# Molecular recognition of a cupin domain by a nanobody

A phenylalanine on a short helix is the most distinctive residue of this site on a cupin domain-containing protein. The site also takes in an N-terminal strand, adjoining loops and the C-terminal helix. Every structure here is modeled, and every effect on binding is a prediction rather than a measurement.

Target sequence: MPSARKETAPVTIDTPAYAARLVELGGFTVAYETIRIQHDAAPFFKGLPDDRCPCPHWGLVVAGQLTLHYSDHDETIEAGETYYAPAGHLPSSLAGTELITFSPTDQINEVNAVLAAN

Starting nanobody: QVQLVESGGGLAKPGGSLRLSCVATGTLYNIIAMGWYRQAPGKDRELVAEIFNKHLLIYADSVKGRFTISRDDAKNAVYLQMSDLKSEDTAVYYCNIDDLRRVGKRYEESNYWGQGTRVTVSS

The predicted pose of the binder on its target:
């Protein structure tokens, strides 16, 4: 399909802390994410290269604020901004942050398998 | 067929303690959340406490500092230690577990509820 919308995308996770809806478009996985509770993401990434996300992301911060933590610097993205996150990031965000992210499907599937196991 | 069995409810006095237990039986794949909800008469079911994955603990403001949630992965169990009980804690308490199964390139979420265990705090 050439398009998707959040309201009809399949629910993958919906918990008090975090919700995500994922749909594949053109070899990319689009994730509609809501971070309800601010939390430390680092434990989820254990076992990935350098314990960080190796999958690139392109995204939009719809609401709230996203911070990408790299080994030598941080980048903060405000609501309304689009961004590119190369490999080596750890995410954090304010509670209530909403994101739309685009990631190569094969790469994000490998990452998500590790995150789900942690 | 996943089943959740709650226990540990009962009658308590104000200031007292109870420990709720919930044990899951059946096939589970990757438990992403385990928690406790409660429903008082005439009110909506509300979250009391949750463990998201293995390390994020979430508490309702009304129970912070008094209740502690924990899990035992070997038993697929979740516990709620309730201390300094108040009459406002009177409710039916429900165990809830979210399980995430990878099927090919997709994930399937299954959400399971227990039958409930009654907690009565009488002044």
């Amino acid at each position: 399909m050439p398009s998707a919308r959040k309201e009809t995308a399949p629910v993958t996770i919906d918990t008090p802390a975090y919700a995500a809806r994922l749909v594949e478009l053109g070899g990319f996985t689009v994730a509609y994410e809501t971070i309800r509770i601010q939390h430390d993401a680092a434990p989820f990434f254990k076992g990935l290269p350098d314990d960080r996300c190796p999958c690139p992301h392109w995204g939009l911060v719809v609401a709230g604020q996203l911070t990408l933590h790299y080994s030598d610097h941080d980048e903060t993205i405000e609501a309304g901004e689009t961004y590119y996150a190369p490999a080596g990031h750890l995410p954090s965000s304010l509670a209530g942050t909403e994101l739309i992210t685009f990631s190569p499907t094969d790469q994000i599937n490998e990452v998500n398998a590790v995150l789900a196991a942690n | 067929q996943v089943q959740l069995v709650e226990s540990g409810g009962g009658l308590a006095k104000p200031g007292g303690s109870l420990r709720l237990s919930c044990v899951a039986t059946g096939t589970l794949y990757n438990i992403i959340a385990m928690g406790w909800y409660r429903q008082a008469p005439g009110k909506d079911r509300e979250l009391v406490a949750e463990i998201f994955n293995k390390h994020l603990l979430i508490y309702a403001d009304s129970v912070k500092g008094r209740f502690t949630i924990s899990r035992d992965d070997a038993k697929n169990a979740v516990y709620l230690q309730m201390s300094d009980l108040k009459s406002e804690d009177t409710a039916v308490y429900y165990c809830n577990i979210d399980d995430l199964r990878r099927v090919g390139k997709r994930y399937e979420e299954s959400n399971y509820w227990g039958q409930g265990t009654r907690v009565t705090v009488s002044s």

Residues are numbered sequentially along each chain, not by an antibody scheme. The binder's CDR1 meets target I13 and A116, its CDR2 spans target T15 to Y18 and reaches the phenylalanine, F44, and its CDR3 lies against the strand and the C-terminal helix. Each substitution is made in the binder and compared with the baseline, the best design so far.

1. N30H alters a CDR1 asparagine that rests on target A116 and hydrogen-bonds to its backbone. Benchmarked against the baseline, the mutant ranks higher for predicted binding. Histidine keeps both interactions and also reaches target A117, so its ring probably covers more of the helix without sacrificing the polar contact. H30 is carried forward.

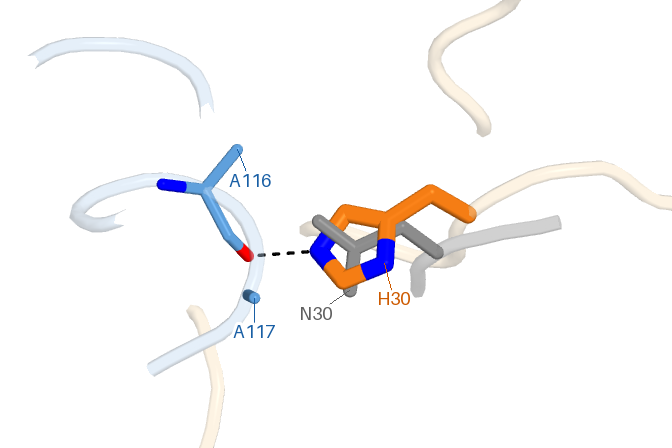
N30H beside target A116 and A117, with the old side chain gray, the new one orange and target residues blue. Dashes in these pictures mark polar contacts in a single prediction; the text goes by what most predictions agree on, which may be fewer bonds.

2. Y107W enlarges a CDR3 tyrosine that only grazes target V11, T12 and A113. When it is introduced, the modeled complex is about as tight as before. Tryptophan settles against target N112, A113 and A116, but binder H30 loses its hydrogen bond and its contact with A117, which may cancel the gain. Y107 stays.

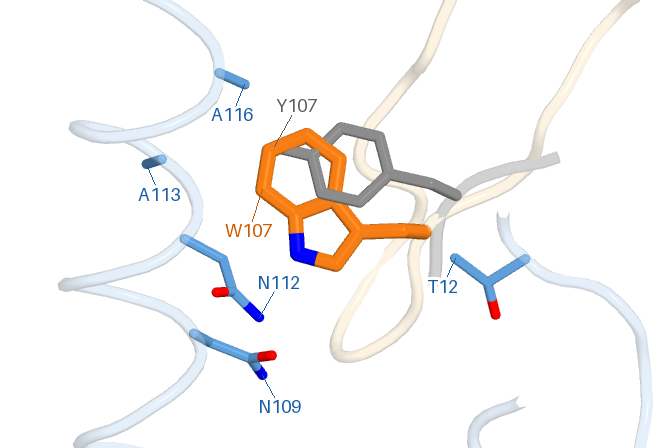
Y107W with target T12, N112, A113 and A116.

3. E109Q and N111K are made together in CDR3. E109 lies against target I13 and D14 and hydrogen-bonds to the D14 backbone, while N111 has no lasting contact. Should the binder carry both, its predicted affinity rises. Q109 retains the hydrogen bond and the I13 contact, and K111 adds its own bond to the D14 backbone. Removing a negative charge and adding a positive one plausibly suits this acidic spot, though neither substitution can be credited alone. Both join the baseline.

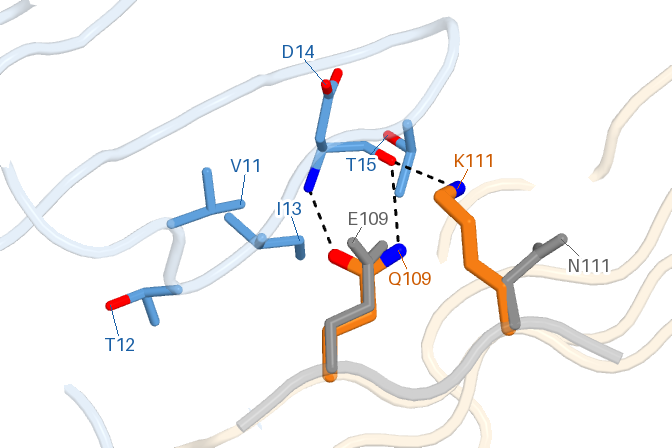
E109Q and N111K along target T12, I13, D14 and T15.

4. R102F replaces a CDR3 arginine that has no consistent partner on the target. In this model, it appears to leave the binder worse at binding. Phenylalanine finds no partner either, so the contacts do not explain the decline. Lost positive charge near an acidic target is one possibility. R102 is retained.

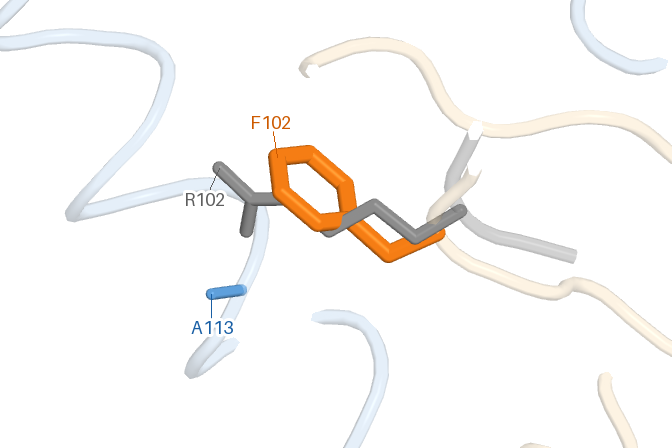
R102F near target A113.

5. N53M changes a CDR2 asparagine that touches target F44 and N118 and hydrogen-bonds to the backbones of L115 and N118. Against the baseline, the mutant ranks about equally for predicted binding. Methionine lies against target F44 and L115, and this nonpolar contact may offset the loss of those bonds and of binder H30's bond to A116. The baseline is unchanged.

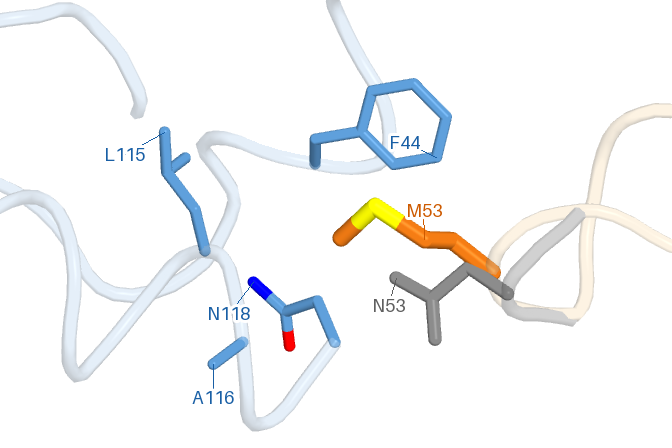
N53M among target F44, L115, A116 and N118.

6. Y107W is tried on the baseline containing Q109 and K111, where the tyrosine brushes target T12, N112, A113 and A116. With the substitution, the computed complex is essentially no different in strength. Tryptophan again engages N112, A113 and A116, while binder H30 and N53 lose their hydrogen bonds to target A116 and N118, respectively. Better packing again seems to be paid for elsewhere, and Y107 remains.

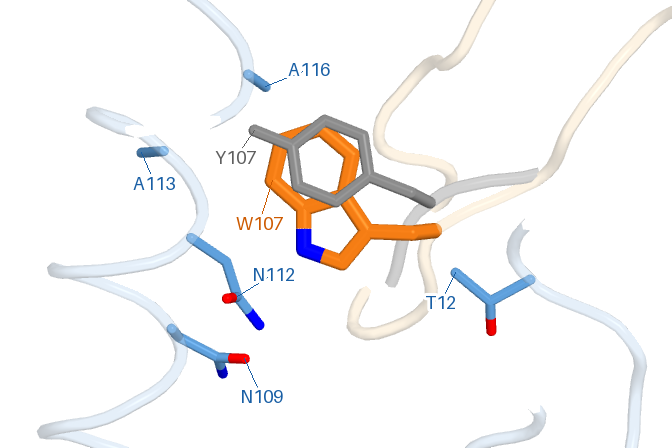
Y107W beside target N112, A113 and A116.

7. E50Q neutralizes a CDR2 glutamate that sits against target P16. Should the binder carry it, affinity is expected to fall. Glutamine still touches P16, but binder L56 loses target I37 and binder I58 loses P16. The glutamate may therefore help position neighboring side chains. E50 is kept.

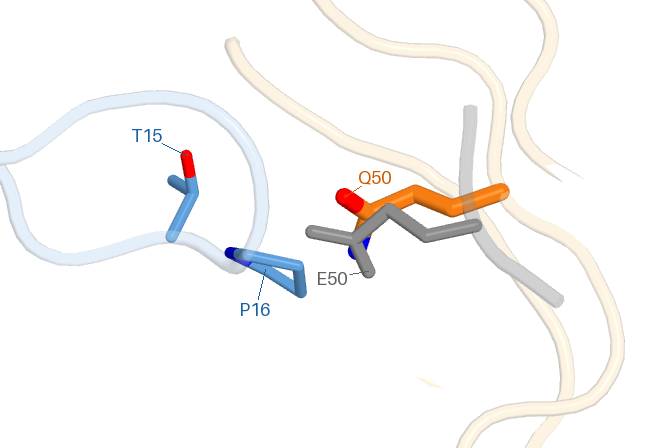
E50Q next to target T15 and P16.

8. N53G removes the side chain that contacts target F44 and N118 and bonds to the L115 and N118 backbones. In this model, the binder appears better at binding as a result. Glycine scarcely reaches F44 or N118, and binder H30 loses its A116 hydrogen bond and A117 contact, but binder K54 gains a backbone-to-backbone hydrogen bond with target N118. Glycine may let the loop adopt a shape less accessible to asparagine or methionine. G53 enters the baseline.

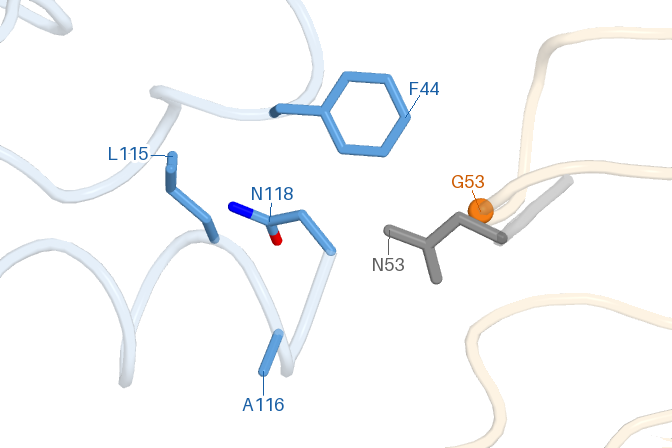
N53G with target F44, L115 and N118.

9. F52R and L56V are combined in CDR2. F52 nestles among target T15, A17, Y18 and F44, and L56 touches target H39. Benchmarked against the baseline, the mutant ranks far lower for predicted binding. Arginine keeps only F44, valine has no stable contact, and binder L57 now meets target A17 and H39, suggesting a displaced loop. A charge in this largely nonpolar hollow is a likely cause, but the pair does not isolate it. Neither substitution is kept.

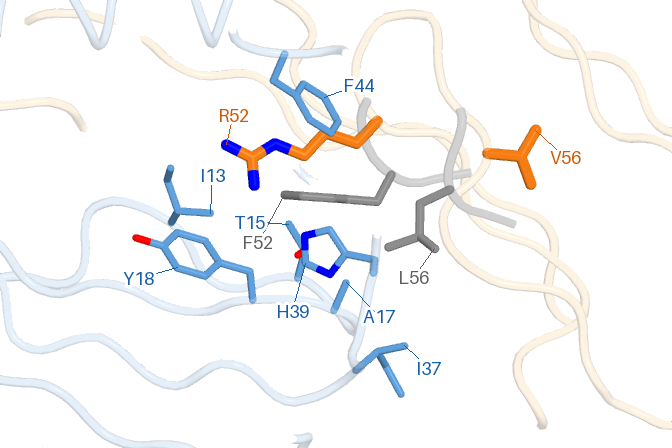
F52R and L56V amid target T15, A17, Y18, H39 and F44.

10. G53V puts a branched side chain where glycine just skims target F44 and N118. When it is introduced, the modeled complex is much weaker. Valine contacts F44, but the backbone bond between binder K54 and target N118 disappears. Since methionine did about as well as asparagine, size alone is an unlikely explanation. Branching next to the backbone may instead restrict the loop. G53 stays.

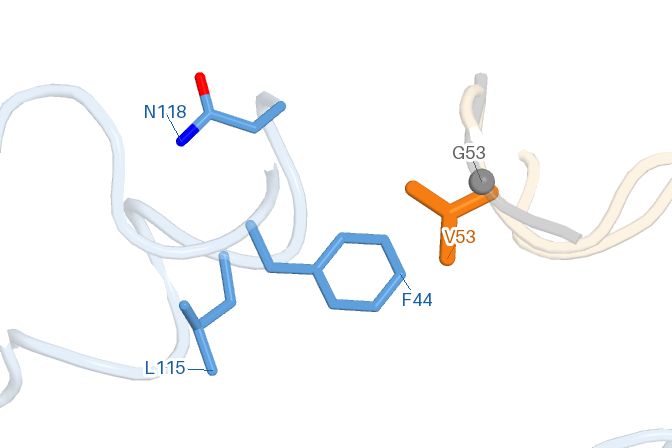
G53V near target F44, L115 and N118.

11. L56V, made alone, shortens the leucine that touches target H39. With valine here, the binder's predicted affinity rises. V56 keeps that contact, binder F52 also reaches H39, binder H55 hydrogen-bonds to the target D40 backbone, and binder H30 regains A117, although the K54 backbone bond is lost. The smaller side chain probably lets CDR2 sit closer to this target loop. The result also points to F52R as the liability in mutant 9. V56 is adopted.

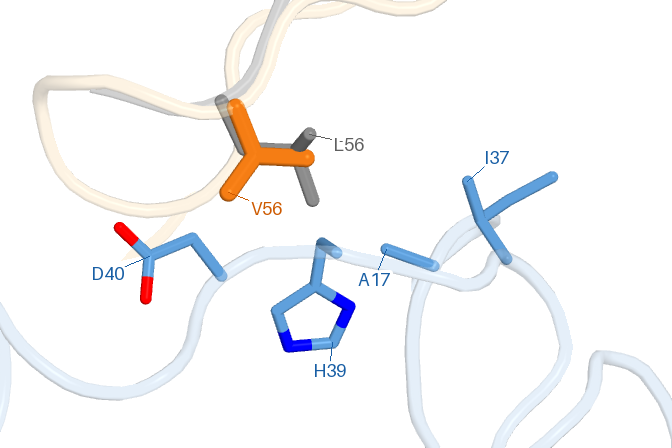
L56V with target A17, I37, H39 and D40.

12. H55T replaces a CDR2 histidine that lies against target P43 and F44 and bonds to the D40 backbone. In this model, it appears to make the binder worse at binding. Threonine touches only P43 and is presumably too short to supply either the hydrogen bond or the ring contact with F44. H55 is retained.

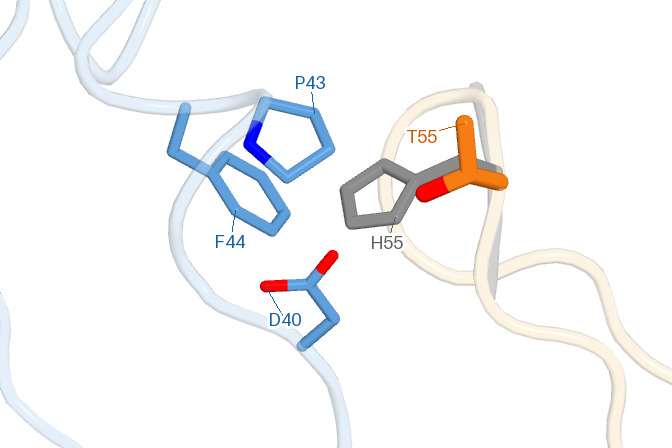
H55T facing target D40, P43 and F44.

13. Y107W is tried with G53 and V56 in place, where the tyrosine rests on target N112 and A116. Compared with the baseline, the mutant ranks higher for predicted binding. Tryptophan contacts target T12, N112 and A113 and hydrogen-bonds to N109, while binder I32, K54 and V56 gain target A116, N118 and F44, respectively. The indole may now fit without a cost elsewhere, which suggests that a substitution's value depends on its background. W107 is carried forward.

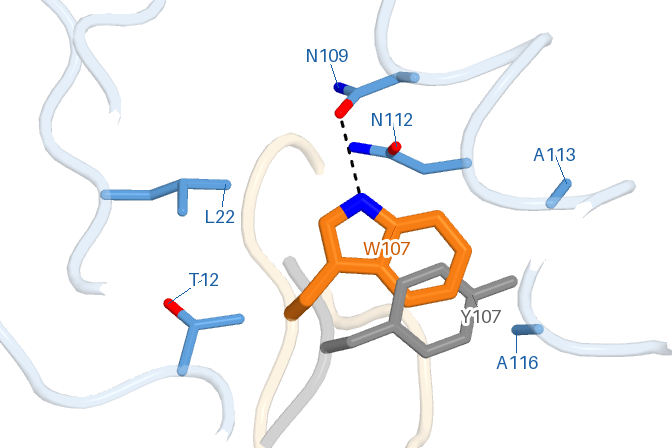
Y107W among target T12, N109, N112 and A113.

14. F52W enlarges the ring held by target T15, A17, Y18, H39 and F44. When it is introduced, the predicted complex is far weaker. Tryptophan gains target I13 but leaves A17 and H39. Binder A33 loses target T15, and binder K54 loses A117 and N118. The hollow seems too small for an indole, which would force CDR2 to shift. F52 stays.

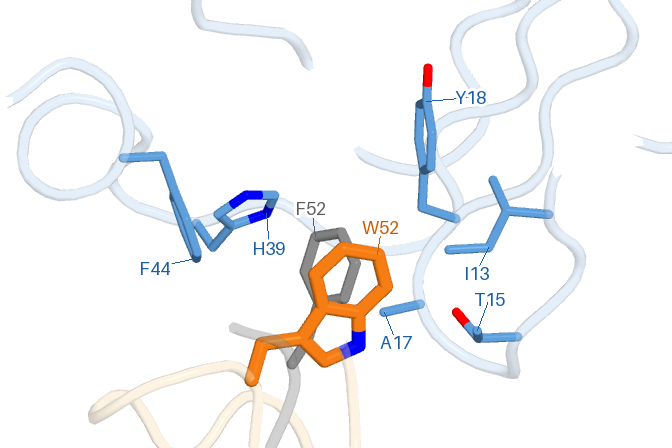
F52W surrounded by target I13, T15, A17, Y18, H39 and F44.

15. F52Q puts a polar side chain in the same hollow between target T15, A17, Y18, H39 and F44. Should the binder carry it, its computed affinity falls. Glutamine hydrogen-bonds to T15 and still touches A17, but the aromatic partners are lost, as is binder H55's bond to target D40. A hydrogen bond apparently cannot replace the ring packing. F52 is again kept.

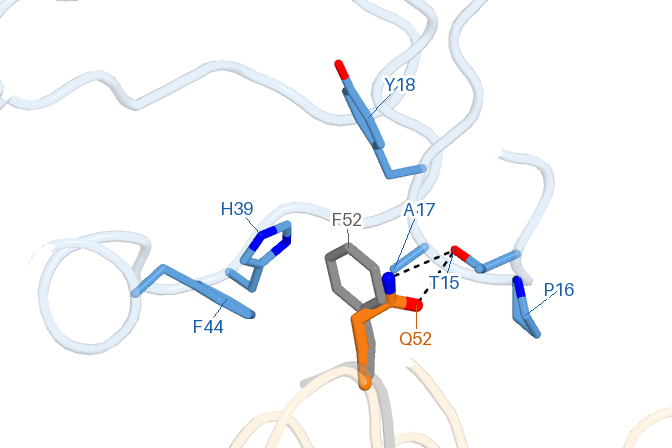
F52Q with target T15, A17, Y18, H39 and F44.

16. K111L replaces the CDR3 lysine that lies against target D14 and bonds to its backbone. In this model, the binder appears to bind less well. Leucine makes no sustained contact, probably because it offers the aspartate neither a side-chain donor nor a complementary charge. K111 remains.

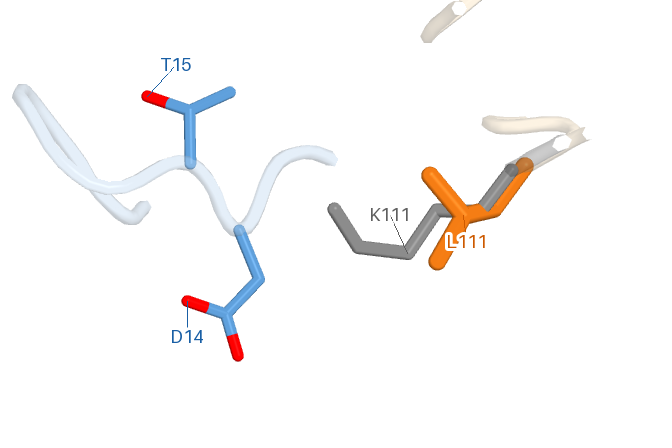
K111L beside target D14 and T15.

The best design carries N30H, N53G, L56V, Y107W, E109Q and N111K. Its predicted binding is far better than that of the starting nanobody, and its interface is modeled with confidence.

Final nanobody: QVQLVESGGGLAKPGGSLRLSCVATGTLYHIIAMGWYRQAPGKDRELVAEIFGKHVLIYADSVKGRFTISRDDAKNAVYLQMSDLKSEDTAVYYCNIDDLRRVGKRWEQSKYWGQGTRVTVSS

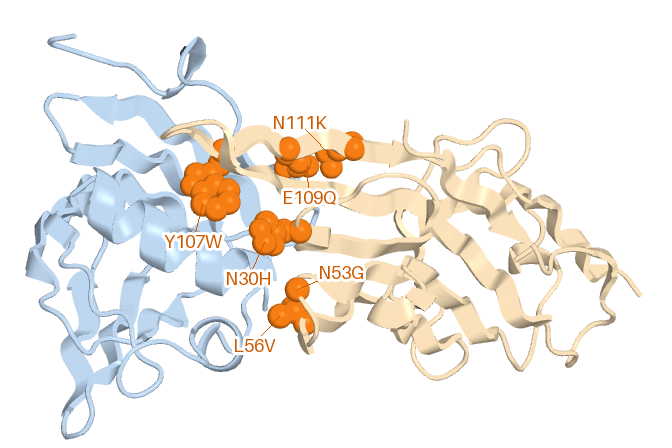
The whole final complex, with the target pale blue, the binder pale orange and side chains that differ from the start as orange spheres.

The predictions favor a binder centered on phenylalanine at 52, filling the hollow formed by target T15, A17, Y18, H39 and F44. Around it, they favor glycine at 53 for loop freedom, histidine at 55 for target D40, P43 and F44, a compact valine at 56 and glutamate at 50. The target's C-terminal helix suits histidine at binder position 30 and, with G53 and V56 present, tryptophan at 107.

The target's acidic patches appear to prefer neutral or positive partners. Binder Q109 and K111 bond to the backbone of target D14, and in the final model binder R102 and K105 form salt bridges with target E110 and D106, respectively. The predictions argue against larger, charged or polar residues at 52, branching at 53, a short side chain at 55, and hydrophobic replacements for the basic residues at 102 and 111.